An isoleucine on a short strand near the target's N-terminus marked the centre of this binding site, with a helix on one side and loop residues around the rim. The target was a class II aldolase/adducin N-terminal domain-containing protein from unclassified Chloroflexota, or possibly one domain of it.

Target: MAICHCHPRTAIALSLSREEIVPIDNEGSYLLKKVPIIWEEFASGTPEMANKLANALQNYKIVMLRGHGSFATGQTLDEAFFWSSTLEEGCQIILAAKAINEPFLEYRKMSDSYTKW

Starting design: SSYGMDEAEINRAVRIAASRLSGEDRENFLRMIRMVMRALENDEKASAEEERIYERAQSALGILSEASENDPELKKSLYAIVSLVLLFLIRQ

The predicted pose of the binder on its target:
């Protein structure tokens, strides 16, 4: 088990206005499915925030702290970093899709991404 | 402690976890713990050398994680250790 802390810029930006990030791209939706965003009143890092993050990582490969960054787990540091990279790429696609602002054509059935975006 | 965690509880968790390790894995684990606790106490950022210390300990953490599946005492100890490591990482 390895834990990687990163600062994916686009994911951080999206974390300011959401309670979770649901990737809409093929890779992110298969690999990550959903990324919870947690937040505590104390931004300087507290034991309570560390415990909340530990609990979330039991069920998710990667978790965001709102306005701060990502924490991912993997079998290696490279794998954990890959989850953060996958999230950032997915977030850039979300941003681009919002800027294009056109209805999605179905490309994959039974994806929650189409309904939650 | 100055970072808001009970050091006696942490030291107990570390002792329990270290007892499940041997050789180089135990040494790497204990070195990481000492580095993390020192960094938290002094509110310091990790150096490049300290990042390597963290990386070398990942095999030991994998052993502990797997062993904890059937060991409630180790599972509780590992939770405390992971929380300590996450606090360190949050402050980076």
């Amino acid at each position: 088990m390895a834990i990687c802390h990163c600062h994916p810029r686009t994911a951080i930006a999206l974390s300011l206005s959401r309670e979770e990030i649901v990737p809409i791209d093929n890779e992110g939706s298969y690999l990550l499915k959903k990324v919870p965003i947690i937040w505590e009143e104390f931004a300087s890092g507290t034991p309570e925030m560390a415990n909340k993050l530990a609990n979330a990582l039991q069920n998710y490969k990667i978790v965001m702290l709102r306005g701060h960054g990502s924490f991912a787990t993997g079998q290696t540091l490279d794998e954990a970093f890959f989850w953060s990279s996958t999230l950032e790429e997915g977030c850039q696609i979300i941003l681009a899709a919002k800027a294009i602002n056109e209805p999605f054509l179905e490309y994959r059935k039974m994806s929650d991404s189409y309904t939650k975006w | 402690s100055s970072y808001g965690m009970d050091e006696a509880e942490i030291n107990r968790a570390v002792r329990i976890a270290a007892s499940r390790l041997s050789g180089e894995d135990r040494e790497n684990f204990l070195r990481m713990i000492r580095m993390v606790m020192r960094a938290l106490e002094n509110d310091e950022k990790a150096s490049a050398e300290e990042e390597r210390i963290y990386e070398r300990a990942q095999s030991a953490l994998g052993i502990l994680s797997e062993a904890s599946e059937n060991d409630p005492e180790l599972k509780k100890s590992l939770y405390a250790i992971v929380s300590l490591v996450l606090l360190f990482l949050i402050r980076q």

This 92-residue minibinder faced the target mainly through helices 3 and 4. Each new design added mutations to the baseline, the best design up to that point, and was compared with it. All structures and binding effects were predicted by computer rather than measured.

## L61E

Binder L61, in helix 3, only grazed target M1. With L61E, predicted binding was essentially unchanged, and the baseline stayed. The glutamate lay against target M1 and A2 and made a backbone-to-backbone hydrogen bond with M1, but binder Q58 lost its packing on A2 and binder I90 slipped off target L65. Gains and losses may have cancelled.

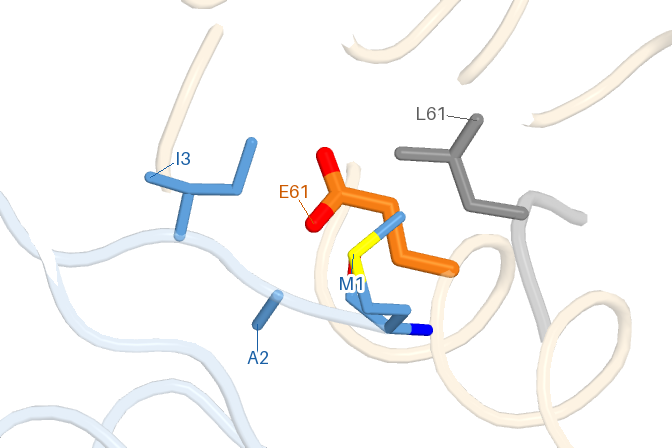
L61E beside target M1, A2 and I3, with the old side chain in gray, the new one in orange and target residues in blue. These views use one predicted model apiece and draw its polar contacts as dashes; the text counts only contacts that most of the models share.

## Y54V

Y54V replaced a helix 3 tyrosine that hydrogen-bonded to the backbone of target I3 and packed on target L77. The modelled interface held about level, and the tyrosine was retained. Valine made no lasting target contact, and binder L86 and L89 lost touch with I3. However, binder Q58 took up a hydrogen bond to the I3 backbone, which may have compensated.

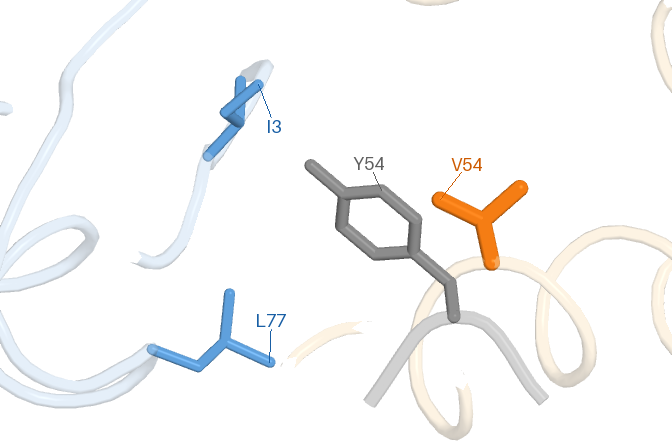
Y54V with target I3 and L77.

## Y79T+L89F

Both mutations lay in helix 4. Binder Y79 rested on target A54 and N55 and hydrogen-bonded to N55 and the N51 backbone, while binder L89 packed on target I3. The pair was predicted to weaken binding and was dropped. F89 kept I3 and added target H5, but T79 merely brushed target Q58. Uncovering the target helix was a plausible cause, although neither mutation was tested alone.

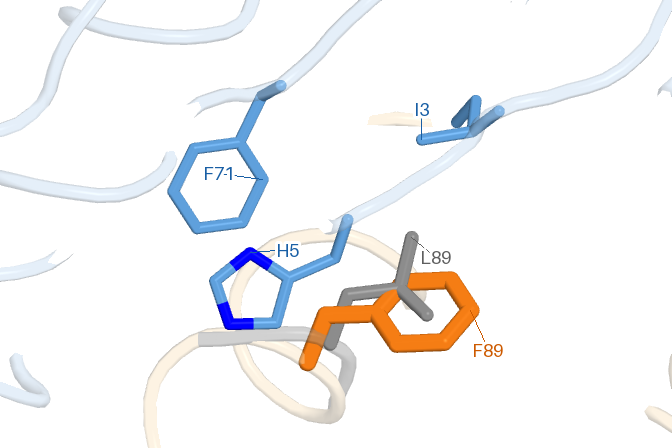
L89F with target I3, H5 and F71.

## M5Y+S65K

Binder M5, in the N-terminal loop, packed on target P47, and binder S65, in helix 3, hardly reached target M1. The modelled interface improved with M5Y+S65K, which became the baseline. Y5 still lay on P47, and aromatic rings generally stack well against proline. K65 packed on M1, as did binder L61, while binder Q58 gained a backbone-to-backbone hydrogen bond with it. Lysine's long aliphatic stem may have helped enclose the methionine, but the credit could not be divided between the mutations.

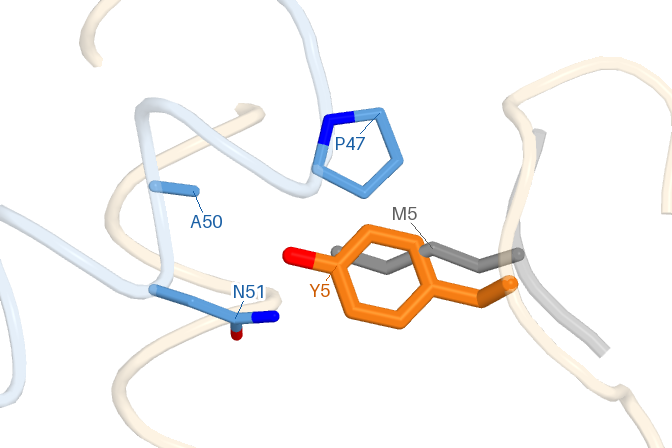
M5Y with target P47, A50 and N51.

## Y79L

In this baseline, binder Y79 lay on target A54 and N55 and hydrogen-bonded to the N51 backbone. Y79L was predicted to strengthen binding and was carried forward. Leucine gave up the hydrogen bond but covered target A54, N55 and Q58. Nearby, binder V82 settled onto A54, and binder S83 packed on N51 and bonded to its backbone, although binder Q58 came off target L77. Removing the bulky ring probably let helix 4 sit more snugly against the target helix.

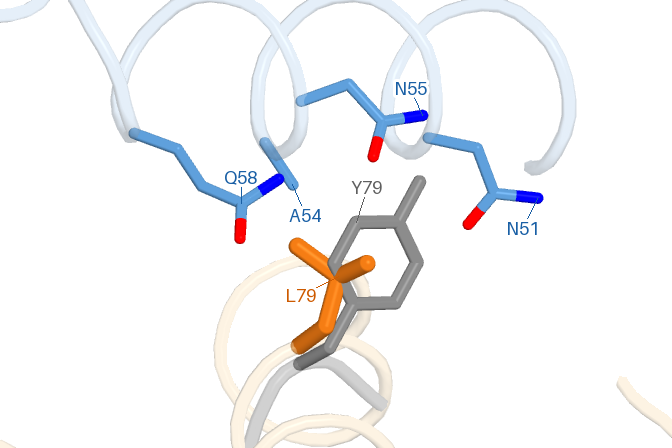
Y79L with target N51, A54, N55 and Q58.

## G4W

G4W put a tryptophan in the binder's N-terminal loop, where glycine had only skimmed target P47. By the model, this design was less likely to bind, so it was discarded. The large ring made just glancing contact with target G45 and P47. Binder Y5 and L87 both lost their packing on P47, though L87 gained target A50 and binder Q58 regained target L77. Tryptophan may have disturbed a loop that relied on glycine's flexibility.

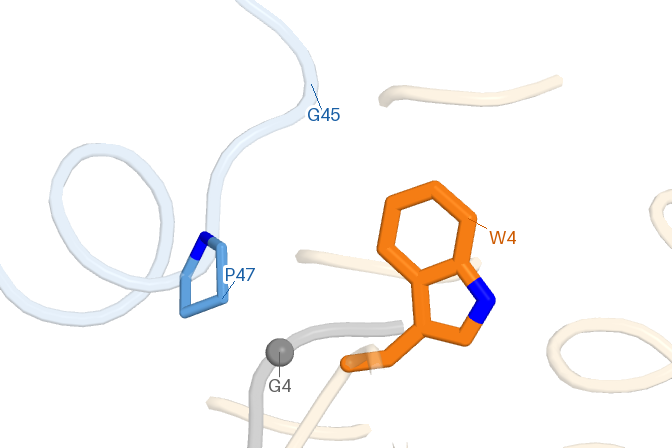
G4W with target G45 and P47.

## L86I

Binder L86, in helix 4, sat in a hydrophobic patch formed by target I3, L53, A54, L57 and F71. The L86I design was predicted to bind better and became the baseline. Isoleucine exchanged L57 for target A50 and kept the rest. Binder V82 also reached I3 and binder Q58 reached target T76, while binder L87 left target P47. Leucine and isoleucine have the same volume but branch at different carbons, so the gain probably came from shape.

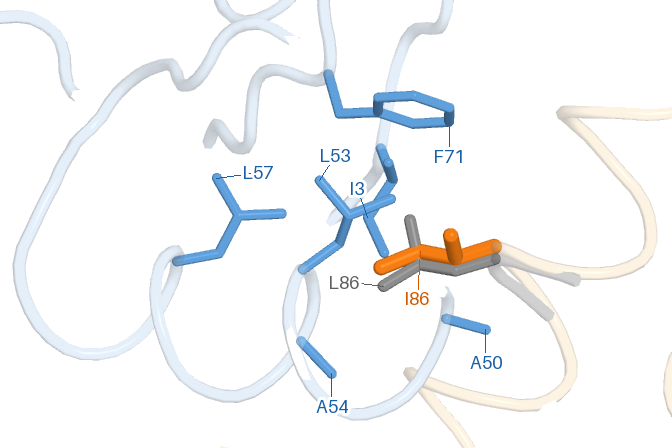
L86I among target I3, A50, L53, A54, L57 and F71.

## S19A

S19A altered a serine in binder helix 1 that had no stable contact with the target. Predicted binding hardly moved, and the mutation was not kept. Alanine made no contact either, as expected this far from the interface. Binder Y5 lost its packing on target P47, with no evident cost.

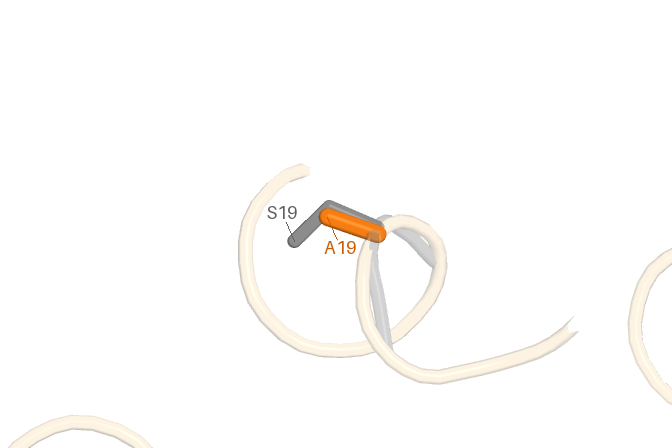
S19A, with no target residue near enough to be drawn.

## V82F+L89T

In helix 4, binder V82 packed on target I3 and A54, and binder L89 on I3. The modelled interface deteriorated with V82F+L89T, leaving the baseline in place. F82 touched target M1 and I3 but no longer A54, and binder K65 lost M1. T89 left I3 and only grazed target H5 and F71. The ring may have crowded M1, or the small polar threonine may have left I3 exposed; this pair could not distinguish the two explanations.

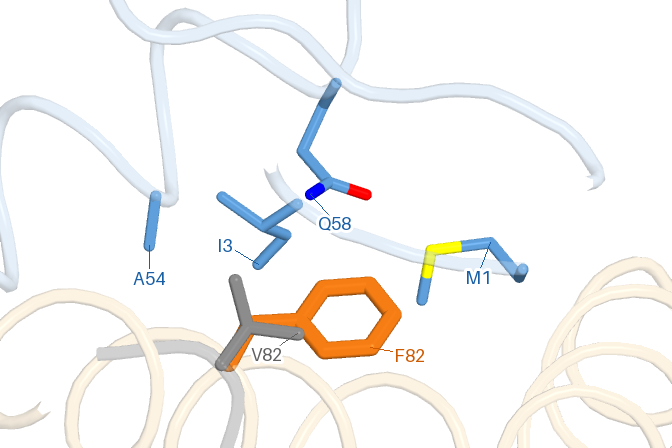
V82F with target M1, I3, A54 and Q58.

## S83A

Binder S83, in helix 4, packed on target N51 and hydrogen-bonded to its backbone. S83A made the design more likely to bind, by the model, and joined the baseline. Alanine only lightly touched target A50, N51 and A54, but binder Y5 now hydrogen-bonded to N51. Removing the hydroxyl may have freed the asparagine for this other partner, and alanine also favors a helix more than serine does.

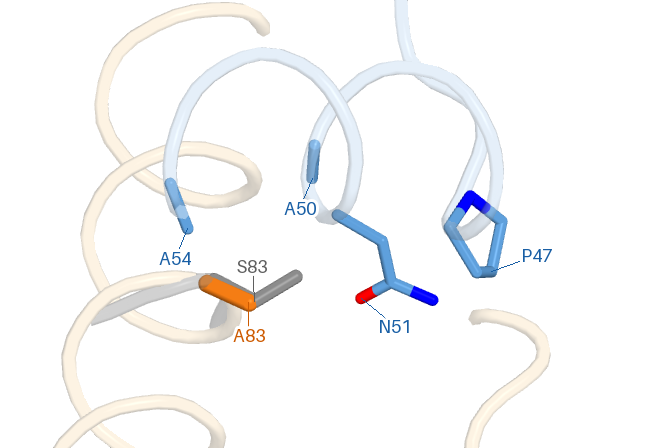
S83A with target P47, A50, N51 and A54.

## A83E

A83E replaced that alanine, and its light contact with target A50, N51 and A54, with a longer, charged side chain. The design was predicted to bind worse, so alanine stayed. Glutamate packed on A50 and N51 and hydrogen-bonded to N51. Binder Y5, however, lost its own bond to N51, along with its packing on target P47 and a bond to the P47 backbone. As with serine, a polar group here seemed to compete with the tyrosine.

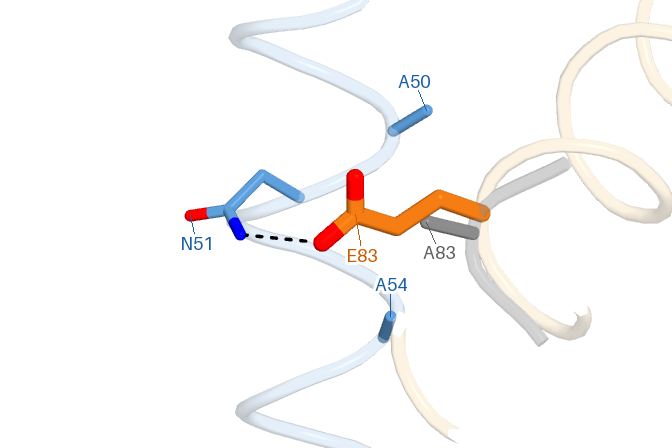
A83E with target A50, N51 and A54.

## L79Q

Binder L79 covered target A54, N55 and Q58. Changing it with L79Q made little difference to predicted binding, and leucine remained. Glutamine packed on target A54 and Q58 and hydrogen-bonded to both the A54 backbone and the neighbouring N55 and Q58. Those bonds may only have repaid the cost of stripping water from polar groups. This partly polar surface appeared to accept either chemistry in a medium-length side chain.

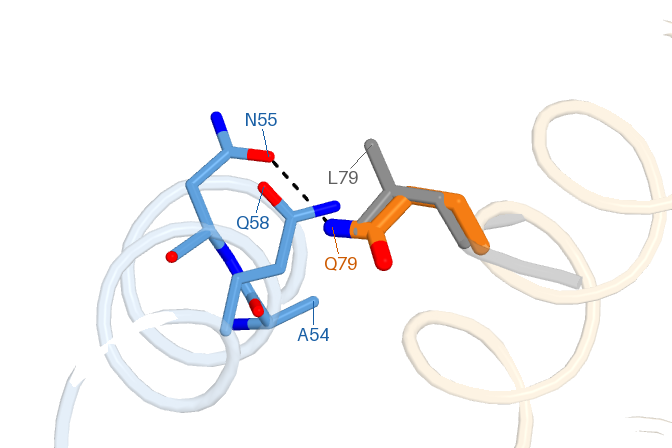
L79Q with target A54, N55 and Q58.

## E55Q+L79V

Binder E55, in helix 3, packed on target L77, while binder L79 spanned target A54, N55 and Q58. Together, E55Q+L79V were predicted to weaken binding and were set aside. Binder Q55 scarcely met L77, and V79 held only target Q58. Binder I86 also lost target I3, among other shifts. Like threonine earlier, valine may have been too short at position 79, but both were tested alongside another mutation.

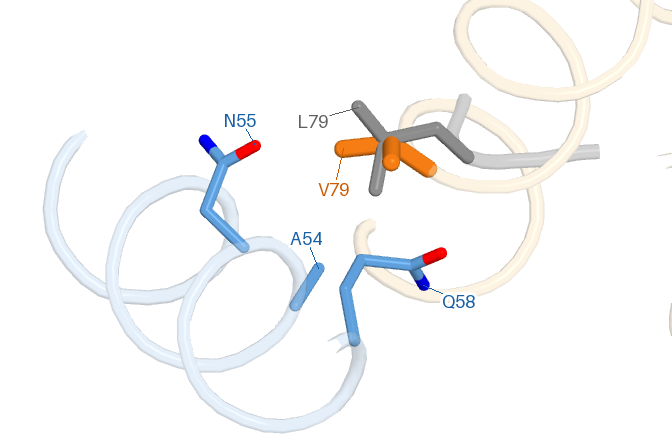
L79V with target A54, N55 and Q58.

## Y54K+I86V

Binder Y54 hydrogen-bonded to the backbone of target I3, and binder I86 packed on target I3, A50, L53, A54 and F71. With Y54K+I86V the modelled interface deteriorated sharply, and the design was rejected. The binder adopted a different pose, in which K54 had no persistent target contact and V86 no longer reached F71. Since valine had been tolerated at position 54, losing the tyrosine seemed an incomplete explanation. The new positive charge, an underfilled hydrophobic patch, or both could have been responsible.

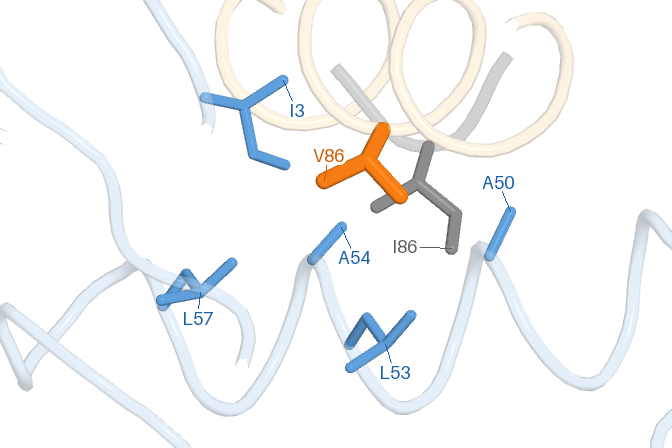
I86V with target I3, A50, L53, A54 and L57, with the old binder superimposed on the new pose.

## K75E

K75E reversed the charge of a helix 4 residue that only brushed target Q58. The design was about as likely to bind as the baseline, by the model, and was not adopted. Glutamate made the same faint contact, suggesting that charge mattered little at this edge.

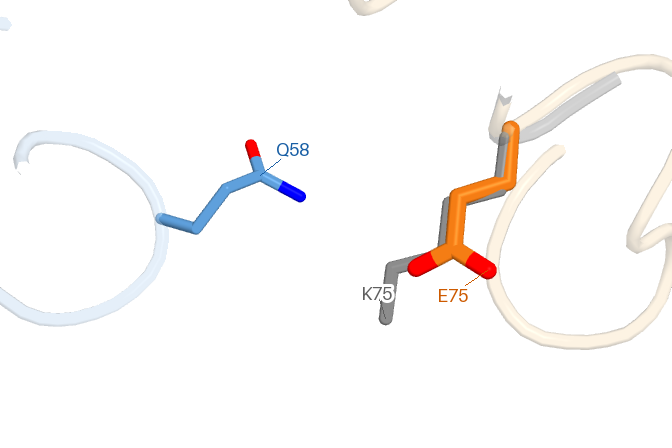
K75E with target Q58.

## M37R

Binder M37, in helix 2, made no sustained contact with the target. M37R left predicted binding much the same, and the baseline stood. Arginine did not engage the target either, probably because the position was too distant even for its long side chain.

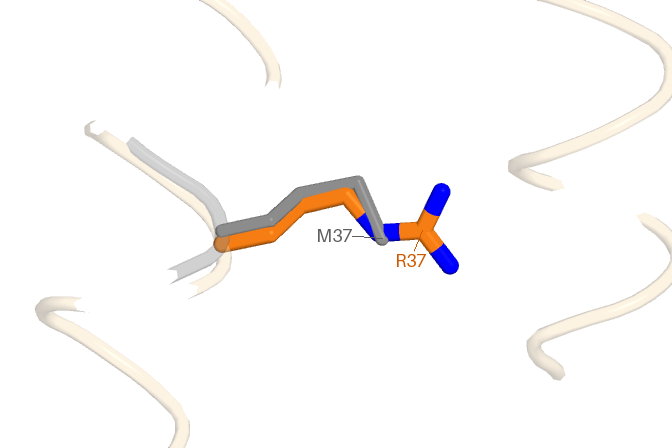
M37R, with no target residue within drawing range.

## L89H+I90W

Near the end of helix 4, binder L89 packed on target I3, and binder I90 on target G45 and F71. The L89H+I90W design was predicted to bind worse and was not taken forward. H89 kept I3, and W90 spread over target S44, G45, M49, L53, L65 and F71. Yet binder Y5 lost its hydrogen bonds to target N51 and the P47 backbone, and binder V82 lost I3, though binder V85 gained it. The large ring may have shifted the helix, or histidine may have been too polar beside I3. Their separate effects remained unknown.

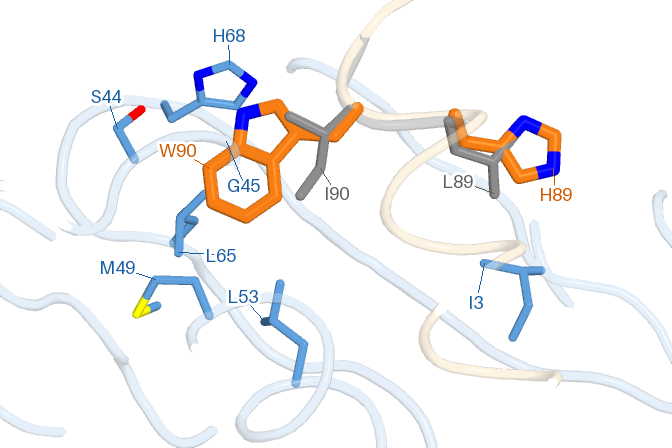
L89H+I90W with target I3, S44, G45, M49, L53, L65 and H68.

## What the target wanted from a binder

The best design overall carried M5Y+S65K+Y79L+S83A+L86I. It was predicted to bind far better than the starting design, with a confidently modelled interface.

Final design: SSYGYDEAEINRAVRIAASRLSGEDRENFLRMIRMVMRALENDEKASAEEERIYERAQSALGILKEASENDPELKKSLLAIVALVILFLIRQ

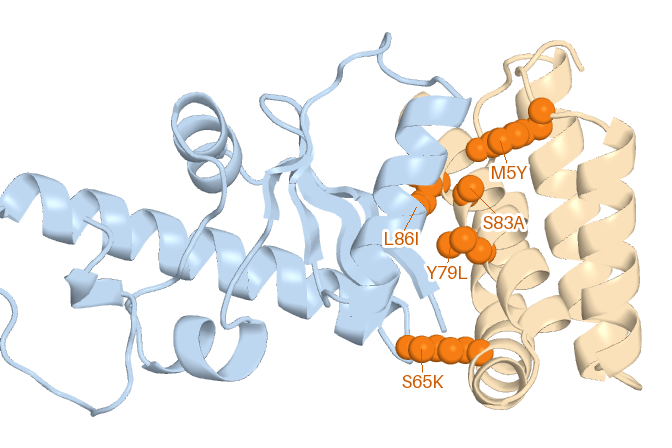
The final complex, with the target in pale blue, the binder in pale orange and side chains that differ from the start as orange spheres.

The predictions favored a closely fitted hydrophobic face on helix 4. Isoleucine at binder position 86 covered target I3, A50, L53, A54 and F71, supported by the aliphatic binder residues V82, L87, L89 and I90. Along the target helix, binder position 79 did best with a medium-length leucine or glutamine. Position 83 favored alanine, apparently leaving target N51 free for binder Y5, which also lay on target P47.

At the rim, binder L61 and K65 packed on target M1, and binder E55 on target L77. Hydrogen bonds to the target backbone came from binder Y54 to I3, Q58 to M1 and L77, and R91 to G45, although the tyrosine had proved replaceable by valine early on.

The predictions argued against tryptophan at binder position 4 and glutamate at 83. Less certainly, because these mutations came in pairs, they disfavored short side chains at 79, bulky rings at 82 and 90, replacing L89, and above all Y54K+I86V. Extra contacts at one position were of little predicted value when neighbouring residues lost theirs.